The surface covered here is a shallow, mixed patch on the target. Helices supply the acidic residues D93, D96, E170 and E173, along with L174, P178, P179 and the basic R100, while loops add P160, R162 and I177. Acids and greasy side chains therefore sit close together, and a binder has to satisfy both.

The target is an aminopyrimidine aminohydrolase from Alphaproteobacteria, and the binder is a nanobody, a single antibody domain that makes contact through three loops: CDR1, CDR2 and CDR3. Numbering is sequential along each chain. Everything below is computed, not measured: the structures are models, and better or worse reflects a model's own score for the interface.

Target sequence: MTFEEHRDTNPEARFTDWLRDGAEPHWTRMTTHRFAHELGAGTLGDAVAARYLVQDYAFVNSFVALLGYAIAYAPSMPSKRQFAQFAAAVTADENDFFLRSFRELAVPEPVWKTPELGPVTRDFIDLLQSAGRSGSYAQALSVLCAAEWSYLTWAKACPPERPRQFWLSEWIELHAIPPFEAFVTWLREETDRVGASVDDETRRVMAANFRRMMELEEAFFDAAYE
Starting binder sequence: QVQLQESGGGLVQAGGSLRLSCAASGHGFRFLTIGWFRQAPGKEREFVGAIERFGGGTSYADSVKDRFTISRDNAKNTVYLEMNNLKPEDTAVYYCAAVWNYTGATLLEDEVDYWGQGTQVTVSS

Here is the predicted structure of the unmutated complex.
């Protein structure tokens, strides 16, 4: 079903709601995944956490590169500033979080510095690189929106009492504090705006990217237990 | 929602020392830059110093540089202001301030996201 067909019966529908609906059941499975539950409850095992964090850190460089492409493609200085500010947070706050977590979990430097990539991680990196190199702001938005909105969603659902382990609690907070929520709110609005202005072919690519991201996000959480 | 509570104020003789604490409740303390402001009677509130998130760099107003030290304990969600060689002109209400977005410049009052209620410091001659 195209977005236009969807809007014919849902005239107030947001484009990003249509993207999320087209990514079910992977959206719900990811945002209510046992990984997120155990993380929020403080019961996620150290080995599972370490495996997840090593793989997640492995694609951070590609994710920052995608933010660089989003800056380049963004149509205005205010839009560029949103991505630049987020990139500053990822390269400072989030990077520091990873390094401290590896130290506390006793992950040897070679393991996180030159990691062996899992197959889901490779597919993630491929999608980030494809969206970034596409020359399309719409494609970059579709991937970024899926990643960050799904992370905001599970992080906001975590219990208000945080785990004692900082590598659990700070991961929740990175994806739930007001600056991150504000960025995701803006990112959804920007994706809605662009989705309304592009042709049906571009919308279809955005939907395929969003759905593929959600499949990968679910699989990424699964892989932490393997 | 973050809440800030200052403590440790009081009366001290000139040349003495005092340590203020700012305890934060709520989520995200590690991602906040925490600063101190002060307001003397009849004056505008002024910046004293700040400590960046993750135990990053510190900055200080020229009037307190080399006498005041800011530190943070992320495990206790607390920031400290160590005040040494106190002078009568340091007499003020001291406010803890927190900000999410830090530019690396002197922290401006309109940038502050959360304020504490203040603690009185009085330096007698």
């Amino acid at each position: 079903m195209t977005f236009e067909e969807h809007r014919d019966t849902n005239p107030e529908a947001r484009f990003t709601d249509w993207l999320r609906d087209g990514a079910e059941p992977h959206w719900t499975r990811m945002t209510t995944h046992r990984f997120a539950h155990e993380l929020g409850a403080g019961t996620l095992g150290d080995a599972v956490a370490a495996r997840y964090l090593v793989q997640d850190y492995a694609f951070v460089n590609s994710f920052v590169a995608l933010l660089g492409y989003a800056i380049a493609y963004a149509p205005s200085m205010p839009s560029k500033r949103q991505f630049a500010q987020f990139a500053a947070a990822v390269t400072a706050d989030e990077n520091d979080f990873f390094l401290r977590s590896f130290r506390e979990l006793a992950v040897p430097e070679p393991v996180w510095k030159t990691p062996e990539l899992g197959p889901v991680t490779r597919d993630f990196i491929d999608l980030l690189q494809s969206a970034g190199r596409s020359g399309s702001y719409a494609q970059a938005l579709s991937v970024l929106c899926a990643a960050e909105w799904s992370y905001l969603t599970w992080a906001k659902a975590c219990p208000p009492e945080r785990p004692r382990q900082f590598w659990l609690s700070e991961w929740i907070e990175l994806h739930a504090i007001p600056p991150f929520e504000a960025f995701v709110t803006w990112l959804r609005e920007e994706t809605d705006r662009v989705g309304a202005s592009v042709d049906d072919e571009t919308r279809r690519v955005m939907a395929a990217n969003f759905r593929r991201m959600m499949e990968l996000e679910e699989a990424f959480f699964d892989a932490a237990y393997e | 929602q973050v809440q800030l509570q200052e403590s440790g104020g009081g009366l001290v003789q000139a040349g003495g020392s005092l340590r203020l604490s700012c305890a934060a409740s709520g989520h995200g303390f590690r991602f906040l830059t925490i600063g101190w402001f002060r307001q003397a009677p009849g004056k505008e509130r002024e910046f004293v110093g700040a400590i960046e998130r993750f135990g990053g760099g510190t900055s200080y107003a020229d009037s307190v540089k080399d006498r005041f030290t800011i530190s943070r304990d992320n495990a206790k969600n607390t920031v400290y202001l160590e005040m040494n060689n106190l002078k009568p002109e340091d007499t003020a209400v001291y406010y803890c301030a927190a900000v999410w977005n830090y530019t690396g410049a002197t922290l401006l009052e309109d940038e502050v996201d959360y304020w504490g209620q203040g603690t009185q410091v009085t330096v007698s001659s």

In the starting design, CDR1 places H27 by P160, R162 and E173, R30 by E170, and F31 among D93, E170, E173, L174 and I177. CDR2 places R53 and F54 near D93, with F54 also reaching D96. CDR3 sets W100 against I177, P178 and P179. Each candidate below alters the working design, which is the best one so far.

## F54K + W100K

Two binder aromatics become lysines. F54 in CDR2 packs against the target's D93 and D96, and W100 in CDR3 lies on I177, P178 and P179. Is binding gained or reduced with F54K + W100K?

Reduced, and by a large margin, according to the prediction; the working design stays as it was. The model finds no reliable placement for either lysine. A likely reason is that a charged, flexible chain is a poor replacement for a broad aromatic ring on the I177 and proline surface, though the pair can't show which change costs more.

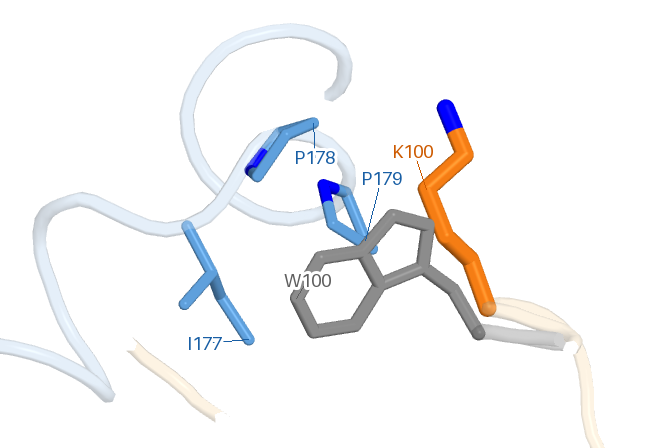
W100K laid onto the earlier design's pose, with the old side chain in gray, the new one in orange and target residues I177, P178 and P179 in blue. These views use one predicted model apiece and draw its polar contacts as dashes; the text goes by what most predictions agree on, which may be fewer bonds.

## G28Y

G28, in CDR1, has only slight contact with the target's E173 and I177. The change gives it a large aromatic side chain. Would the binder bind better or worse after G28Y?

Worse, the model predicts, so the change is dropped. Y28 has no dependable position in the modelled complex. Perhaps the loop runs too close to the target here to house a bulky ring.

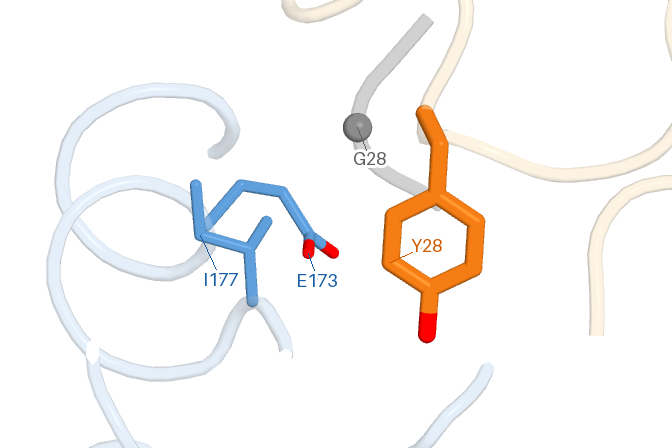
G28Y, with target residues E173 and I177.

## R53Y + F54N

Both changes fall in CDR2. R53 packs on the target's D93 and forms a salt bridge with it, while F54 packs on D93 and D96. Is R53Y + F54N tolerated without loss of affinity?

Yes, tolerated, with predicted affinity about unchanged; the working design still stands. Y53 keeps hold of D93 through a hydrogen bond and packing, but N54 has no lasting contact. Elsewhere, N101 gains a hydrogen bond to D93 and R30 a salt bridge with D96, while F31 loses its packing on D93. The likely reading is that the new polar contacts make up for the lost ones.

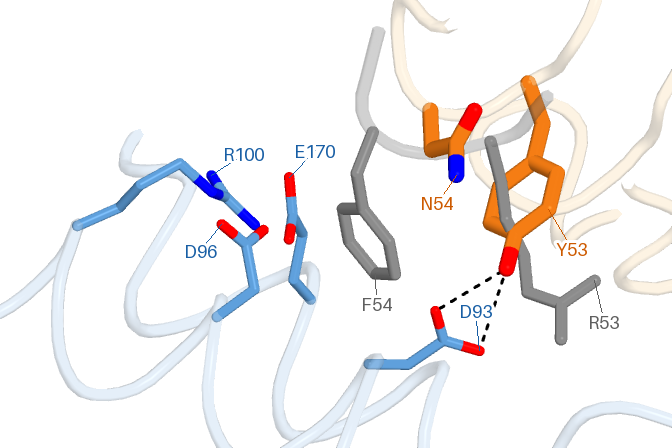
R53Y + F54N, with target residues D93, D96, R100 and E170.

## R53A

Now R53 is cut back to alanine on its own, which removes the side chain that packs on D93 and forms the salt bridge with it. Is binding gained or reduced with R53A?

Gained, by prediction, and R53A is carried into the working design. A53 itself has no steady contact with the target. CDR3 contributes more instead: N101 hydrogen-bonds to D93, and Y102 packs on the target's F86 and A89. One inference is that the smaller side chain lets CDR3 settle closer, and that this is worth more than the salt bridge.

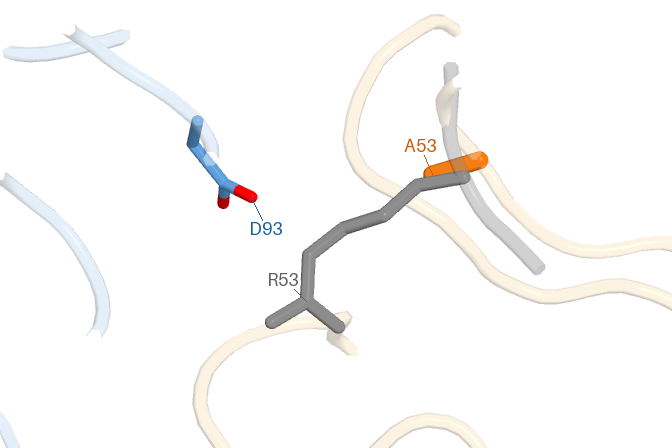
R53A, with target residue D93.

## F31Y

F31, in CDR1, packs on the target's D93, E170, E173 and L174. Tyrosine keeps the ring and adds a hydroxyl. Would the binder bind better or worse after F31Y?

Much worse, apparently, in the model's estimate, and the working design keeps F31. Y31 does gain a hydrogen bond to E170, and it packs on L174 and I177, but its packing on D93 and E173 is gone. The added polar group probably disturbs a ring that was well seated, and the new hydrogen bond doesn't make up for it.

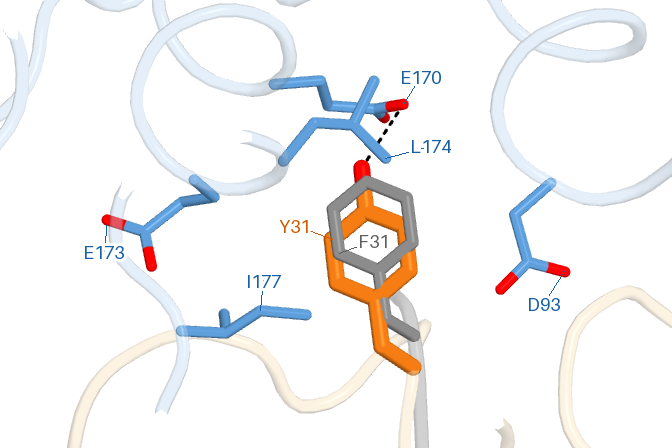
F31Y, with target residues D93, E170, E173, L174 and I177.

## R30S + W100N

R30, in CDR1, forms a salt bridge with the target's E170, although the like-charged R100 is close by. W100 covers I177, P178 and P179. Both become small polar residues. Is R30S + W100N tolerated without loss of affinity?

No, a large loss of affinity is predicted, and neither change is kept. Neither S30 nor N100 is placed with any confidence. The pair plausibly gives up a charge attraction and a broad greasy contact at once, but their shares can't be separated here.

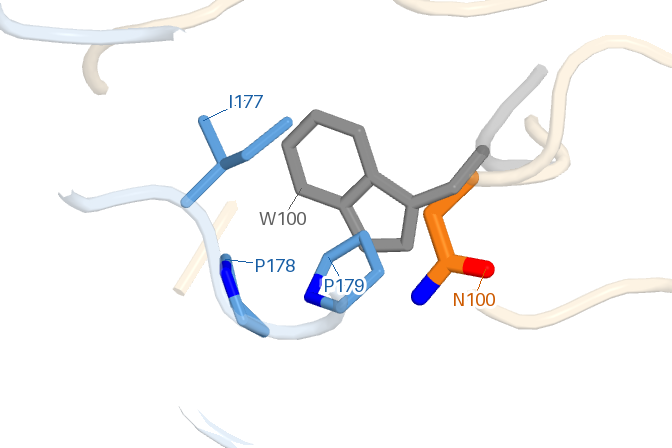
W100N laid onto the earlier design's pose, with target residues I177, P178 and P179.

## G28L + T103D

In the working design, the backbone of G28 hydrogen-bonds to the target's E173. T103, in CDR3, only grazes Q85. Is binding gained or reduced with G28L + T103D?

Reduced, and heavily, in the prediction; the working design is unchanged. L28 packs on E173 but loses the backbone hydrogen bond, and D103 still only grazes Q85. The hydrogen bonds from H27 to P160 and from N101 to D93 vanish as well. The bulk of leucine may push CDR1 out of place, though the aspartate could share the blame.

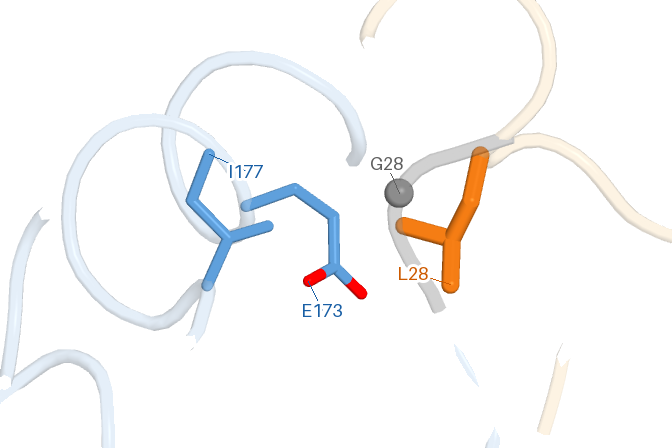
G28L, with target residues E173 and I177.

## G28P

The same glycine, with its backbone hydrogen bond to E173, is now changed alone, to proline. Would the binder bind better or worse after G28P?

Far worse, by the model's reckoning, and G28 remains. P28 can't be placed with confidence. Proline stiffens the backbone and limits its hydrogen bonding, which probably spoils the very contact that glycine makes.

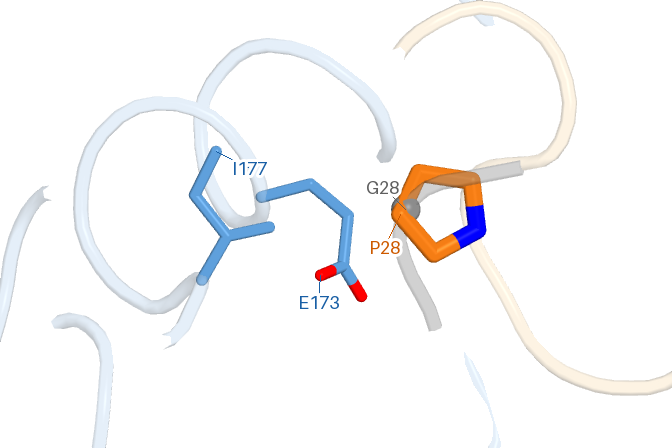
G28P, with target residues E173 and I177.

## Y102F + T103G

Two neighbors in CDR3 change together. Y102 packs on the target's F86, A89, P179 and F180, and T103 just brushes Q85. Is Y102F + T103G tolerated without loss of affinity?

Yes, and predicted affinity even improves, so both changes join the working design. F102 keeps all of Y102's packing and adds Q85, while the backbone of G103 hydrogen-bonds to D93. Some packing by H27, F31 and F54 is lost. Losing a hydroxyl suits a mostly greasy site, and that may help, but the two changes were never tested apart.

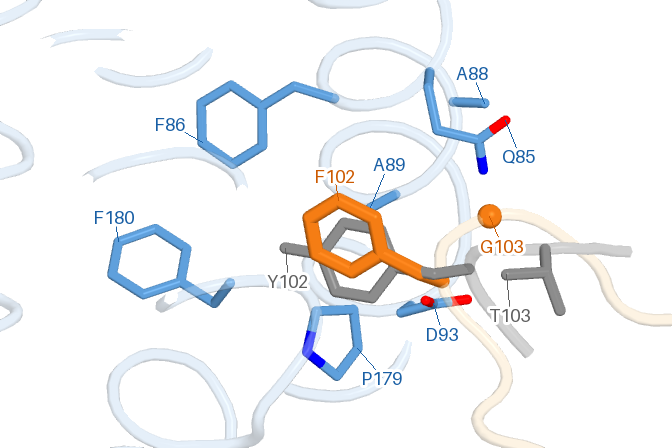
Y102F + T103G, with target residues Q85, F86, A88, A89, D93, P179 and F180.

## F54W + G103S

F54 now packs on D93 alone, and the backbone of G103 hydrogen-bonds to that same residue. Is binding gained or reduced with F54W + G103S?

Reduced, with a large predicted drop, so the working design keeps both residues. W54 actually touches more of the target, packing on A92, D93 and D96, and F31 regains D93. S103, however, loses the backbone hydrogen bond and only skims Q85. That loss may contribute, but the contacts alone don't account for so large a fall.

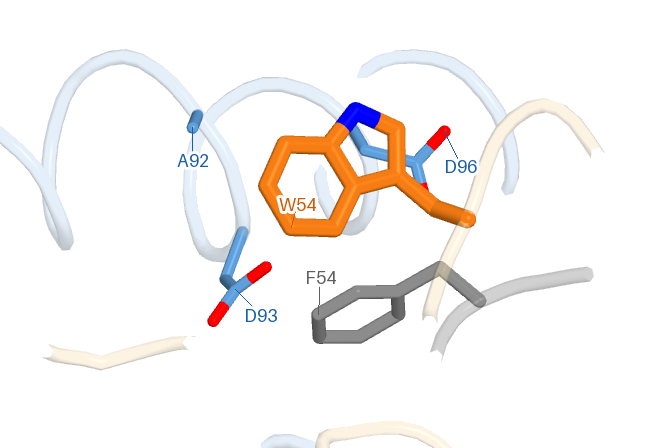
F54W, with target residues A92, D93 and D96.

## H27W + W100Y

H27 hydrogen-bonds to the backbone of the target's P160 and packs on P160 and R162. W100 sits on I177, P178 and P179. Would the binder bind better or worse after H27W + W100Y?

Much worse, the prediction says, and the working design is retained. W27 packs on R162, E173, A176 and I177 but has lost the hydrogen bond to P160. Y100 touches the same three residues as the tryptophan did, and N101 loses its hydrogen bond to D93. The likely cost is polar contact given up for bulk, though the smaller ring at 100 may matter too.

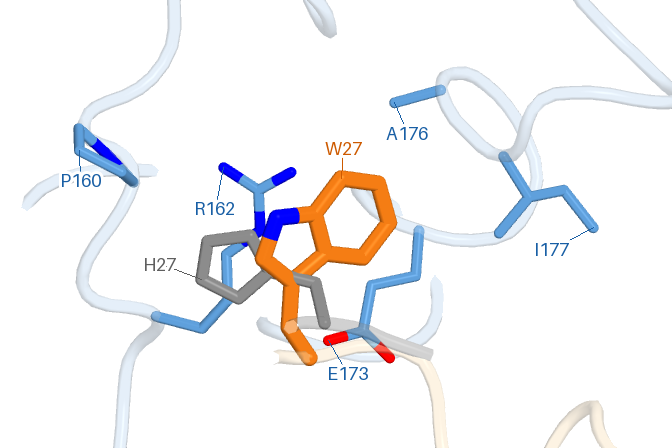
H27W, with target residues P160, R162, E173, A176 and I177.

## W100I

W100 is changed alone this time, from a wide aromatic to a compact greasy residue. It packs on I177, P178 and P179. Is W100I tolerated without loss of affinity?

No, much of the affinity is lost in the model, and W100 stays. I100 has no trustworthy position. Since isoleucine is also greasy, the likely shortfall is the size and flat face of the tryptophan ring.

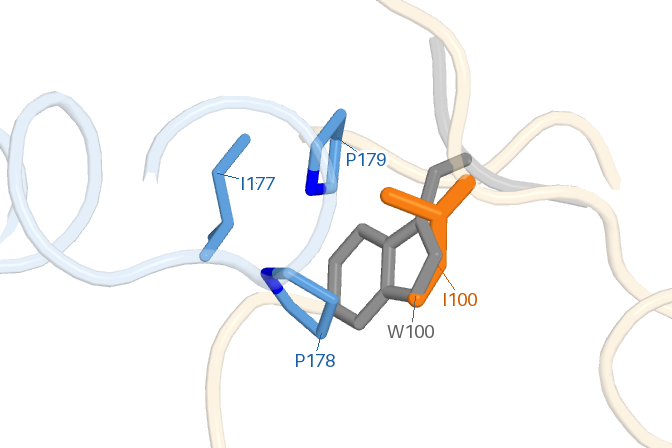
W100I laid onto the earlier design's pose, with target residues I177, P178 and P179.

## H27N

H27 again, with its hydrogen bond to the backbone of P160 and its packing on P160 and R162. Asparagine is smaller but still polar. Is binding gained or reduced with H27N?

Gained, as modelled, and N27 enters the working design. It keeps the hydrogen bond to P160 and the packing on R162, giving up only the packing on P160. Retained polarity would explain why the change is tolerated; the contacts don't show why it is better.

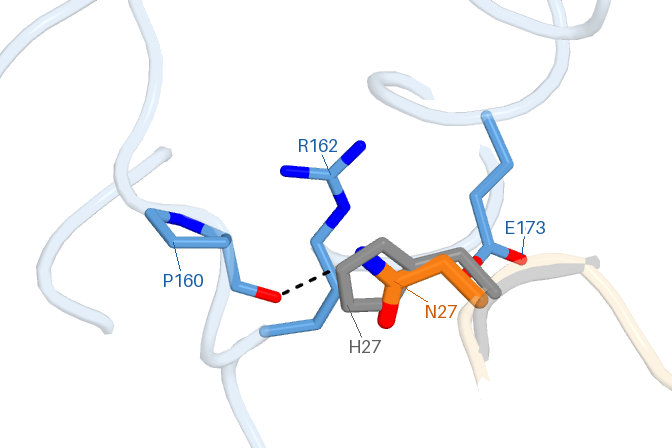
H27N, with target residues P160, R162 and E173.

## W100Y + F102S

W100 covers I177, P178 and P179. F102 packs on Q85, F86, A89, P179, F180 and F183, and its backbone hydrogen-bonds to Q85. Would the binder bind better or worse after W100Y + F102S?

Far worse is the expected result, and the working design holds. Neither new residue is confidently placed. Serine is too small and polar to replace a ring among so many greasy neighbors, which is a probable cause, though W100Y may add to the loss.

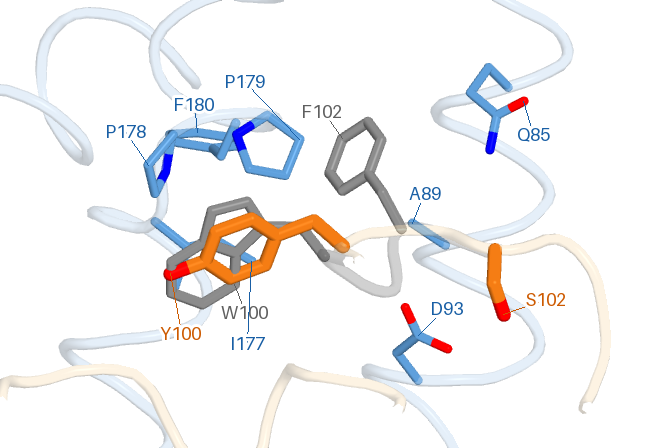
W100Y + F102S laid onto the earlier design's pose, with target residues Q85, A89, D93, I177, P178, P179 and F180.

## R30N

R30 packs on E170 and forms a salt bridge with it, with the target's R100 nearby. Asparagine would remove the like-charge clash along with the attraction. Is R30N tolerated without loss of affinity?

No, some affinity is predicted to be lost, and R30 is kept. N30 still hydrogen-bonds to E170, but the salt bridge and the packing are gone. The attraction to E170 seems to outweigh any repulsion from R100.

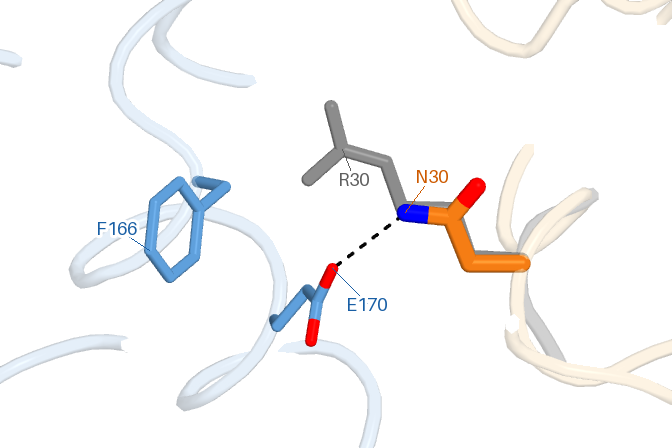
R30N, with target residues F166 and E170.

## What this target wants

The best design overall carries H27N, R53A, Y102F and T103G, and is predicted to bind far better than the start.

Final binder sequence: QVQLQESGGGLVQAGGSLRLSCAASGNGFRFLTIGWFRQAPGKEREFVGAIEAFGGGTSYADSVKDRFTISRDNAKNTVYLEMNNLKPEDTAVYYCAAVWNFGGATLLEDEVDYWGQGTQVTVSS

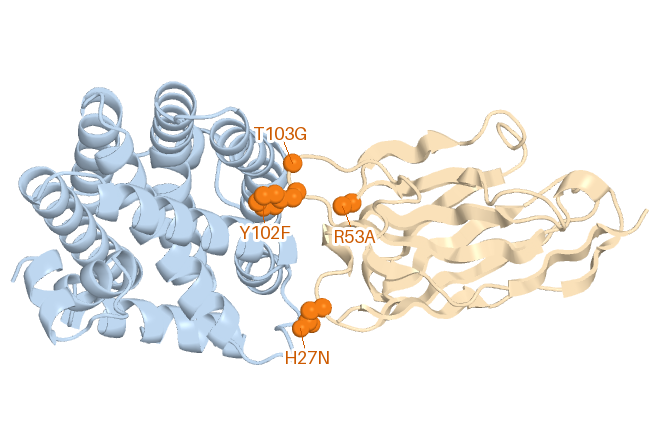
The whole final complex, with the target in pale blue, the binder in pale orange, and the side chains that differ from the start as orange spheres.

The predictions favor large aromatics in CDR3. Position 100 wants tryptophan over I177, P178 and P179: isoleucine alone fails badly, and lysine, asparagine and tyrosine appear only in losing pairs. Position 102 wants a ring among F86, A89, P179 and F180, with phenylalanine probably better than tyrosine. Glycine at 103 came in with F102, so its own value is unproven.

In CDR1, position 31 wants a plain phenyl ring, and position 30 an arginine to meet E170. Position 28 should stay glycine, since tyrosine and proline each lose alone and leucine loses in a pair. Position 27 suits a small polar residue that can reach the backbone of P160.

CDR2 matters less. The salt bridge from position 53 to D93 is expendable, and alanine does better there. Phenylalanine at 54 remains the safe choice, but it was only ever changed alongside another residue. Above all, avoid trading a well-seated ring for a polar or charged group, and don't assume that more contacts mean better binding.